# A nanobody against ribosomal protein bS6

A tryptophan on a β-strand, flanked along the chain by a glutamate and an arginine, is the landmark of this site on small ribosomal subunit protein bS6. The site also takes in neighboring strands and a methionine-bearing helix. The binder is a 125-residue nanobody, numbered sequentially rather than by an antibody scheme. All structures and outcomes here are computed predictions, and none has been measured.

Target: MKYYEIVLMIHPDKSDKVKVFISNYNRFIVEKKGKVHRTEDWGRRQLAYPIKKLQKAHYILMNIELSSNYIHEVRKKIQFDNFIIRHLIMCTTKNNITPSIMMNAVKEQQQEKRLSPVTNRSLVS

Starting nanobody: QVQLQESGGGLVQAGGSLRLSCAASGRTFSSMIVGWFRKAPGKEREFVAAIGLATGNTYYADSVKGRFAFSRDNAKNTVYLQMNSLKPEDTAVYYCVAVTLIPVPGRGLRPLAYWGQGTQVTVSS

At the outset, CDR1 and CDR2 meet the target's Trp42, framework residues cover the helix around its Met102, and CDR3 runs along its Arg86 and His87. Each mutant is made from, and compared with, the best design so far, called the incumbent.

## 1. Leu109→Ala

Leu109→Ala in CDR3 is predicted to weaken binding. The leucine rests against the target's Met9, Arg86 and His87, while its main chain hydrogen-bonds to that of His87. Alanine keeps the bond but loses all three side-chain contacts. That lost packing is the likely cost, and small gains at the binder's Thr100 and Arg107 do not offset it. The starting design remains the incumbent.

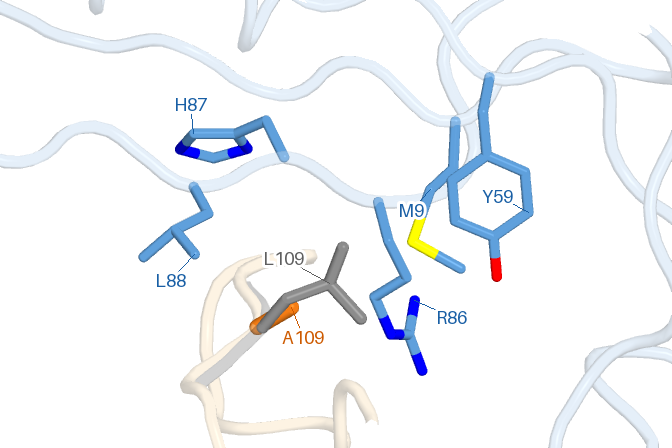
Leu109→Ala near target Met9, Arg86 and His87, with the old side chain gray, the new one orange and target residues blue. These views use one predicted model apiece and draw its polar contacts as dashes; only those that persist from model to model count as bonds in the text.

## 2. Ala113→Glu

Ala113→Glu, also in CDR3, is computed to be strongly unfavorable. The alanine only grazes Ala105 and Gln109 on the target's helix. The mutant cannot be placed reliably on the target, so there are no new contacts to read. A longer, charged side chain may be hard to accommodate so near the helix. Alanine stays.

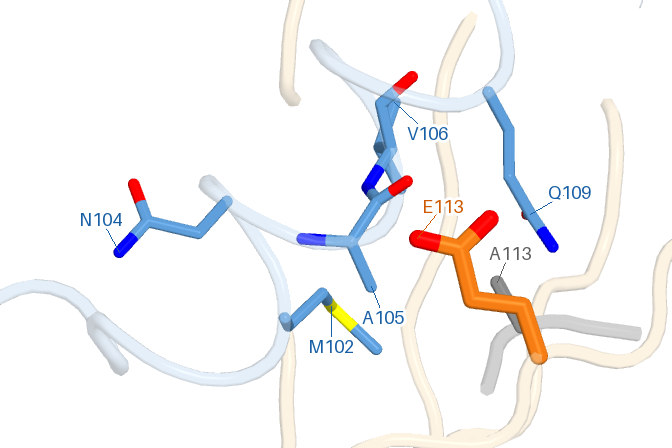
Ala113→Glu laid onto the earlier design's pose, beside target Ala105 and Gln109.

## 3. Leu101→Tyr

The Leu101→Tyr mutant is inferior by the score and is dropped. This CDR3 leucine touches the target's Val7. Tyrosine keeps that contact, reaches the target's Trp42, Leu88 and Ile101, and hydrogen-bonds to its Glu5. Elsewhere the binder's Pro103 and Trp115 gain contacts, while its Phe47 loses target Met103. The contacts do not explain the outcome, a reminder that touching more of the target need not improve a design.

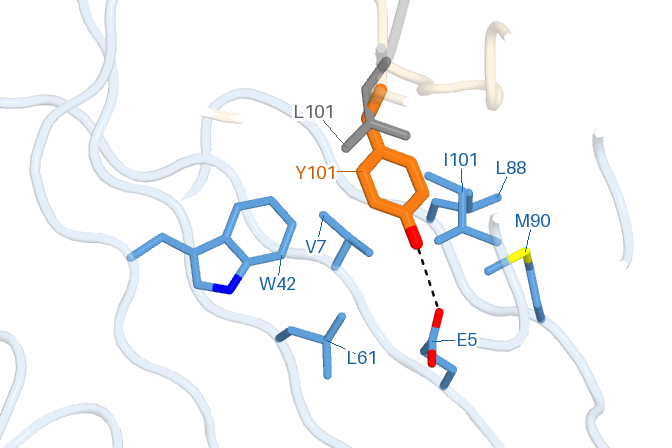
Leu101→Tyr among target Glu5, Val7, Trp42, Leu88 and Ile101.

## 4. Thr55→Met

Thr55→Met in CDR2 is predicted to stabilize the complex. Threonine just brushes the target's Glu40 and Trp42, whereas methionine lies against both. A long, flexible, nonpolar side chain suits the face of an indole ring, which plausibly outweighs the contacts lost between binder Ala54 and target Arg45 and between binder Tyr59 and target Ile97. This mutant becomes the incumbent.

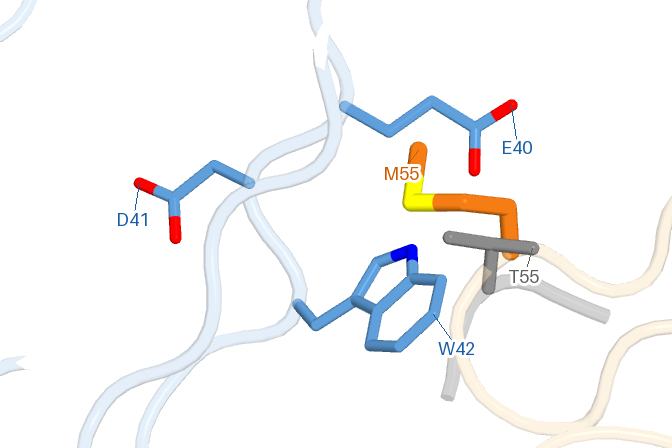
Thr55→Met beside target Glu40, Asp41 and Trp42.

## 5. Arg107→Gly

Arg107→Gly in CDR3 is computed to be unfavorable. The arginine side chain hydrogen-bonds to the backbone of target Ile78, Gln79 and Ile84 and leans on Gln79. Glycine loses all of this and keeps only part of the main-chain bonding to target His87.

The binder's Val104 and Gly108 also lose their backbone bonds to target Arg86, and its Pro111 leaves target Leu88. The penalty may therefore reflect a loosened loop more than the missing side chain itself. Arginine is retained.

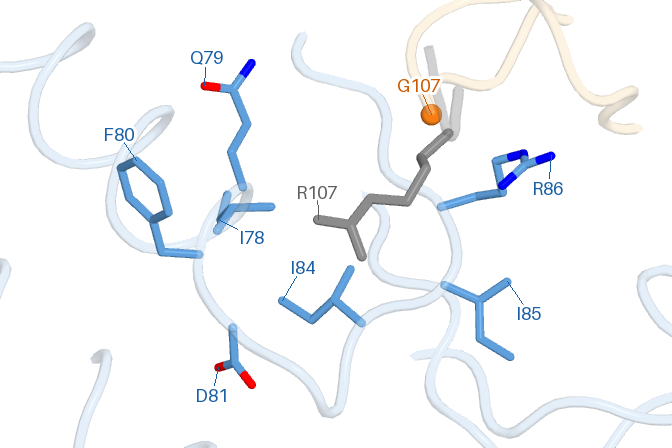
Arg107→Gly near target Ile78, Gln79, Ile84 and Arg86.

## 6. Ala54→Pro

Ala54→Pro in CDR2 is predicted to destabilize the complex greatly. Alanine touches the target's Trp42, while proline meets its Arg45 instead. The binder's Leu53 comes against both residues, but its Met32 loses target Trp42 and Tyr59, and its Met55 loses target Glu40. With these particular neighbors, the rigid ring seems to disrupt the packing around Trp42. The incumbent stands.

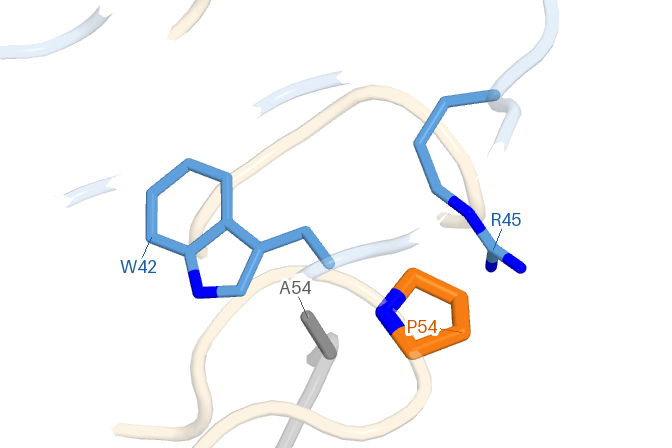
Ala54→Pro beside target Trp42 and Arg45.

## 7. Ser31→Ile, Met55→Thr and Val104→Ala

Combining Ser31→Ile in CDR1, Met55→Thr in CDR2 and Val104→Ala in CDR3 gives a mutant that is superior by the score. Binder positions 31 and 104 keep their backbone hydrogen bonds, to target Arg45 and Arg86 respectively, and the restored threonine gives up methionine's packing.

The gains appear elsewhere. The binder's Phe29 meets target Ala48, its Met32 meets target Arg45, and its Asn57 hydrogen-bonds to target Glu40, although its Pro111 loses target Leu88. No single mutation can take the credit, but Met55 is evidently dispensable in this setting. All three are carried forward.

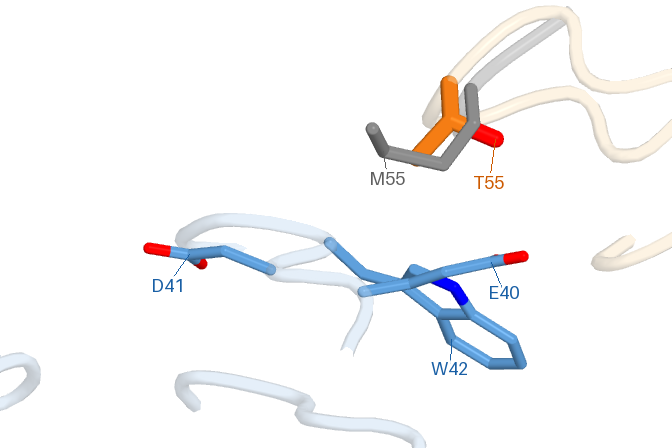
Met55→Thr beside target Glu40, Asp41 and Trp42.

## 8. Ser30→Asp, Ile33→Leu, Val34→Gly and Leu109→Arg

Ser30→Asp, Ile33→Leu and Val34→Gly in CDR1, with Leu109→Arg in CDR3, are together computed to be highly unfavorable. No trustworthy pose emerges. In the incumbent, Ser30 touches target Ala48, Ile33 fits against target Pro99, Ile101 and Met102, and Val34 skims that same methionine.

Arginine at binder position 109 could bring a like charge next to target Arg86, and glycine at 34 could weaken the nanobody's fold. These possibilities cannot be separated, and the set is discarded.

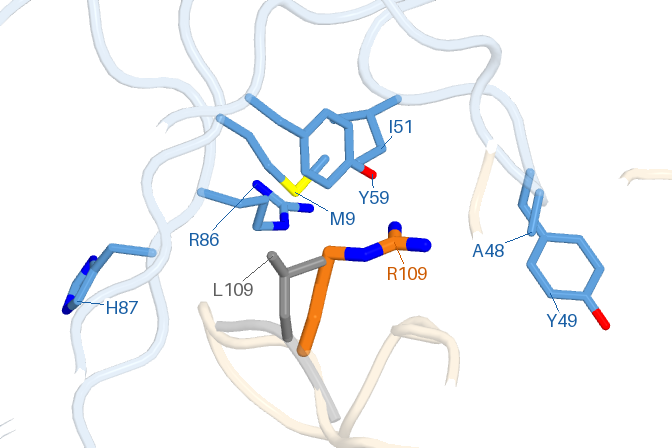
Leu109→Arg near target Met9, Arg86 and His87.

## 9. Phe29→Gly, Ile33→Phe, Gly52→Asn and Ala54→Pro

Phe29→Gly and Ile33→Phe in CDR1, joined by Gly52→Asn and Ala54→Pro in CDR2, are predicted to strengthen binding. Gly29 exchanges side-chain packing on target Gln46 and Ala48 for main-chain hydrogen bonds to Gln46, and the binder's Arg27 bonds to the backbone of target Leu47. Phe33 gives up target Met102 but spans Trp42, Pro99 and Ile101, a nonpolar surface suited to an aromatic ring.

Asn52 hydrogen-bonds to target Glu40, replacing the bond from binder Asn57, while binder Tyr59 loses target Arg38 and Ile97. Pro54 now touches both target Trp42 and Arg45, so its poor showing in mutant 6 appears to depend on its surroundings. The four mutations enter the incumbent as a group, with their separate contributions unknown.

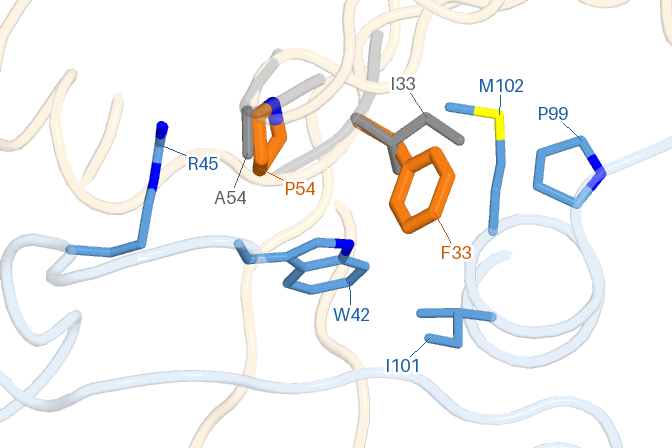
Ile33→Phe and Ala54→Pro among target Trp42, Arg45, Pro99, Ile101 and Met102.

## 10. Gly29→Arg, Leu101→Val and Leu109→Ile

Gly29→Arg in CDR1, with Leu101→Val and Leu109→Ile in CDR3, is far inferior by the score. Arg29 touches target Gln46 but forfeits glycine's main-chain bonds to it. Val101 contacts target Tyr59, as the leucine does in the incumbent. Ile109 keeps leucine's contacts and adds target Val7 and Leu88. The lost bonds are the most visible suspect, though β-branching in CDR3 could also contribute. None of the three is kept.

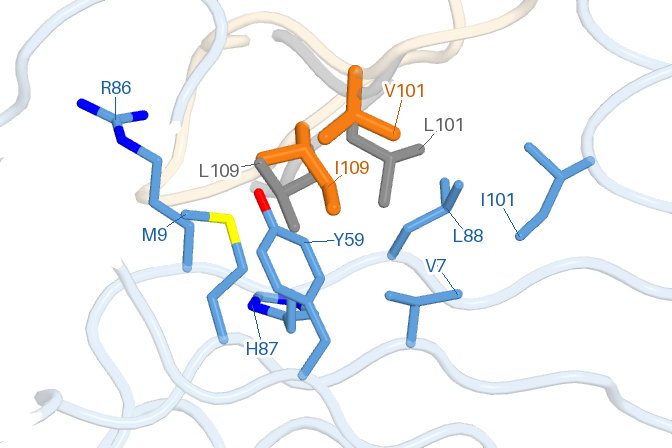
Leu109→Ile and Leu101→Val near target Val7, Met9, Tyr59, Arg86, His87 and Leu88.

## 11. Met32→Trp, Phe33→Ile and Gly35→Tyr

The CDR1 mutations Met32→Trp, Phe33→Ile and Gly35→Tyr are predicted to weaken binding sharply. Trp32 keeps target Trp42 but trades Arg45 and Tyr59 for Pro99 and Met102. Ile33 has only a glancing contact with target Pro99.

Glycine at 35 hardly reaches target Met102, whereas tyrosine presses on Met102 and Met103 and bonds to the latter's backbone. Meanwhile the binder's Phe37 and Ala50 lose Met102, and its Val99 loses target Ala105. The added bulk probably displaces existing packing along the helix. The incumbent is unchanged.

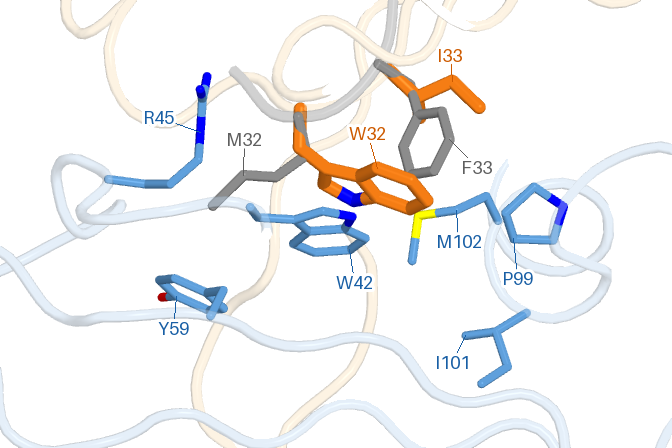
Met32→Trp and Phe33→Ile among target Trp42, Arg45, Tyr59, Pro99, Ile101 and Met102.

## 12. Arg107→Gly

On the present incumbent, Arg107→Gly is computed to be about neutral. The side-chain bonds to the backbone of target Gln79 and Ile84 disappear, as does the bond from binder Asn52 to target Glu40. Unlike in mutant 5, the main-chain bonds to target His87 and Arg86 all survive. The comparison suggests that arginine matters little as long as the loop's backbone stays attached. With no gain, Arg107 stays.

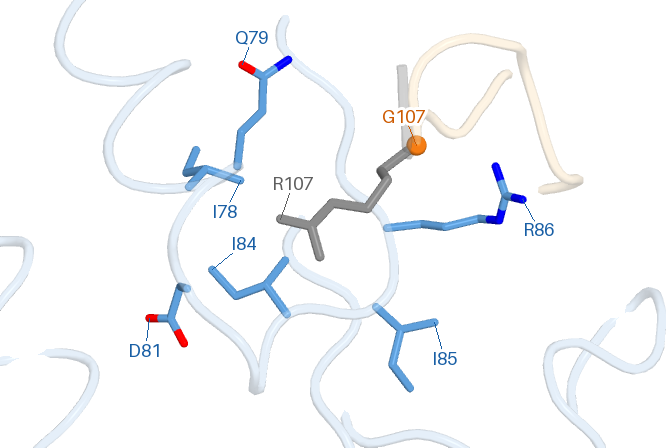
Arg107→Gly near target Gln79, Ile84 and Arg86.

## 13. Leu101→Tyr, Gly108→Val and Leu109→Val

Three CDR3 mutations, Leu101→Tyr, Gly108→Val and Leu109→Val, are jointly predicted to destabilize the complex. Tyr101 leaves target Tyr59 for Val7, Trp42, Leu88 and Ile101. Val108 keeps its backbone bond to target Arg86 and adds contact with His87, while Val109 loses its side-chain contact with His87. Binder Gly29 also loses part of its bonding to target Gln46. The result agrees with mutants 1 and 3 without isolating a cause, and the set is dropped.

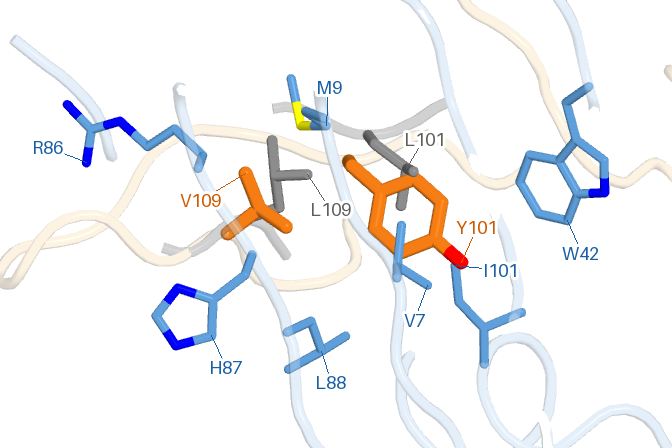
Leu101→Tyr and Leu109→Val among target Val7, Met9, Trp42, Arg86, His87, Leu88 and Ile101.

## 14. Gly108→Ser

Gly108→Ser in CDR3 leaves the score essentially level. Serine preserves the backbone bond to target Arg86 and touches His87, and the binder's Pro111 regains target Leu88. There seems to be room for a small side chain here, but no reward for it. The incumbent keeps glycine.

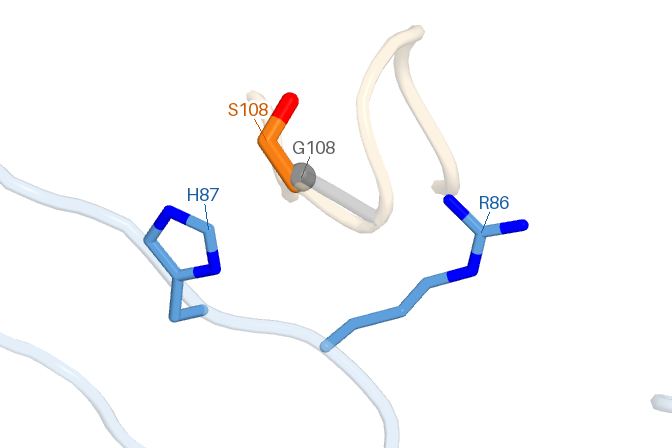
Gly108→Ser beside target Arg86 and His87.

## 15. Pro54→Tyr, Thr100→Ser, Arg107→Lys and Gly108→Pro

Pro54→Tyr in CDR2, with Thr100→Ser, Arg107→Lys and Gly108→Pro in CDR3, is computed to be very unfavorable. Tyr54 still covers target Trp42 and Arg45 and adds a backbone bond to Arg45, but Ser100 loses target Ala48. Lys107 and Pro108 merely graze target Arg86 and His87, with all the hydrogen bonds at those two binder positions gone.

In CDR1, Gly29 and Ile31 also lose their bonds to target Gln46 and Arg45. Proline has no amide hydrogen and restricts the backbone, so it may unsettle CDR3, but the blame cannot be assigned to one mutation. None is adopted.

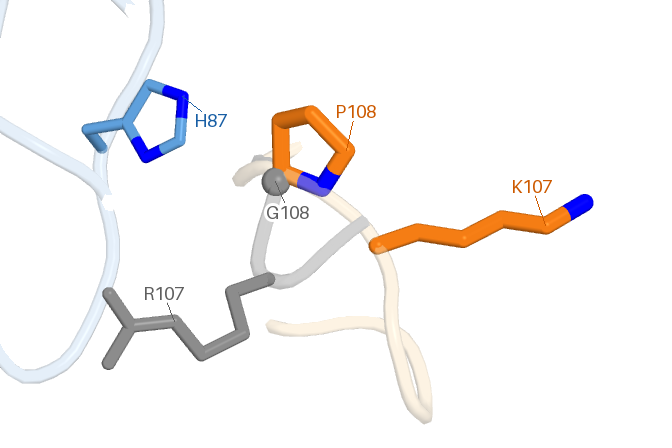
Arg107→Lys and Gly108→Pro near target His87, with the old binder laid onto the new pose.

## The best design and what bS6 wants

Mutant 9 is the best overall and is far superior to the start by the score, with a confidently predicted interface. It carries Phe29→Gly, Ser31→Ile, Ile33→Phe, Gly52→Asn, Ala54→Pro and Val104→Ala.

Final nanobody: QVQLQESGGGLVQAGGSLRLSCAASGRTGSIMFVGWFRKAPGKEREFVAAINLPTGNTYYADSVKGRFAFSRDNAKNTVYLQMNSLKPEDTAVYYCVAVTLIPAPGRGLRPLAYWGQGTQVTVSS

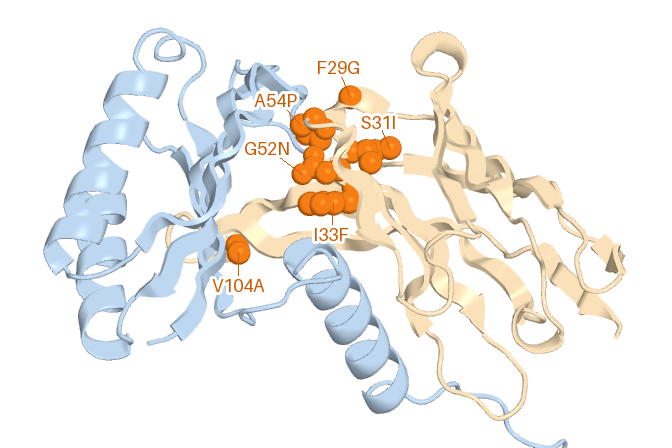
The final complex, with the target pale blue, the binder pale orange and side chains that differ from the start as orange spheres.

The predictions favor main-chain hydrogen bonds at two places: from binder positions 29 and 31 to target Gln46 and Arg45, and from binder positions 104 and 107 to 109 to target Arg86 and His87. Glycine serves at 29, glycine or serine at 108, and leucine at 109, where it reaches target Met9. Arginine at 107 is a safe choice, though not always a necessary one.

They also favor nonpolar cover for target Trp42, supplied by binder Met32, Phe33 and Pro54, with Asn52 as a polar partner for Glu40. Support for these residues comes from combinations, so they are best kept together. The target's helix around Met102, Met103 and Val106 is covered by binder Phe37, Phe47, Ala50, Val97, Val99 and Trp115, a largely hydrophobic surface left unmutated here.

On the binder, the predictions argue against glutamate at 113, tyrosine at 101, alanine at 109, and proline at 54 without suitable neighbors. More tentatively, they disfavor added bulk at 32 and 35 and any combination that breaks the main-chain bonds to the target's strands.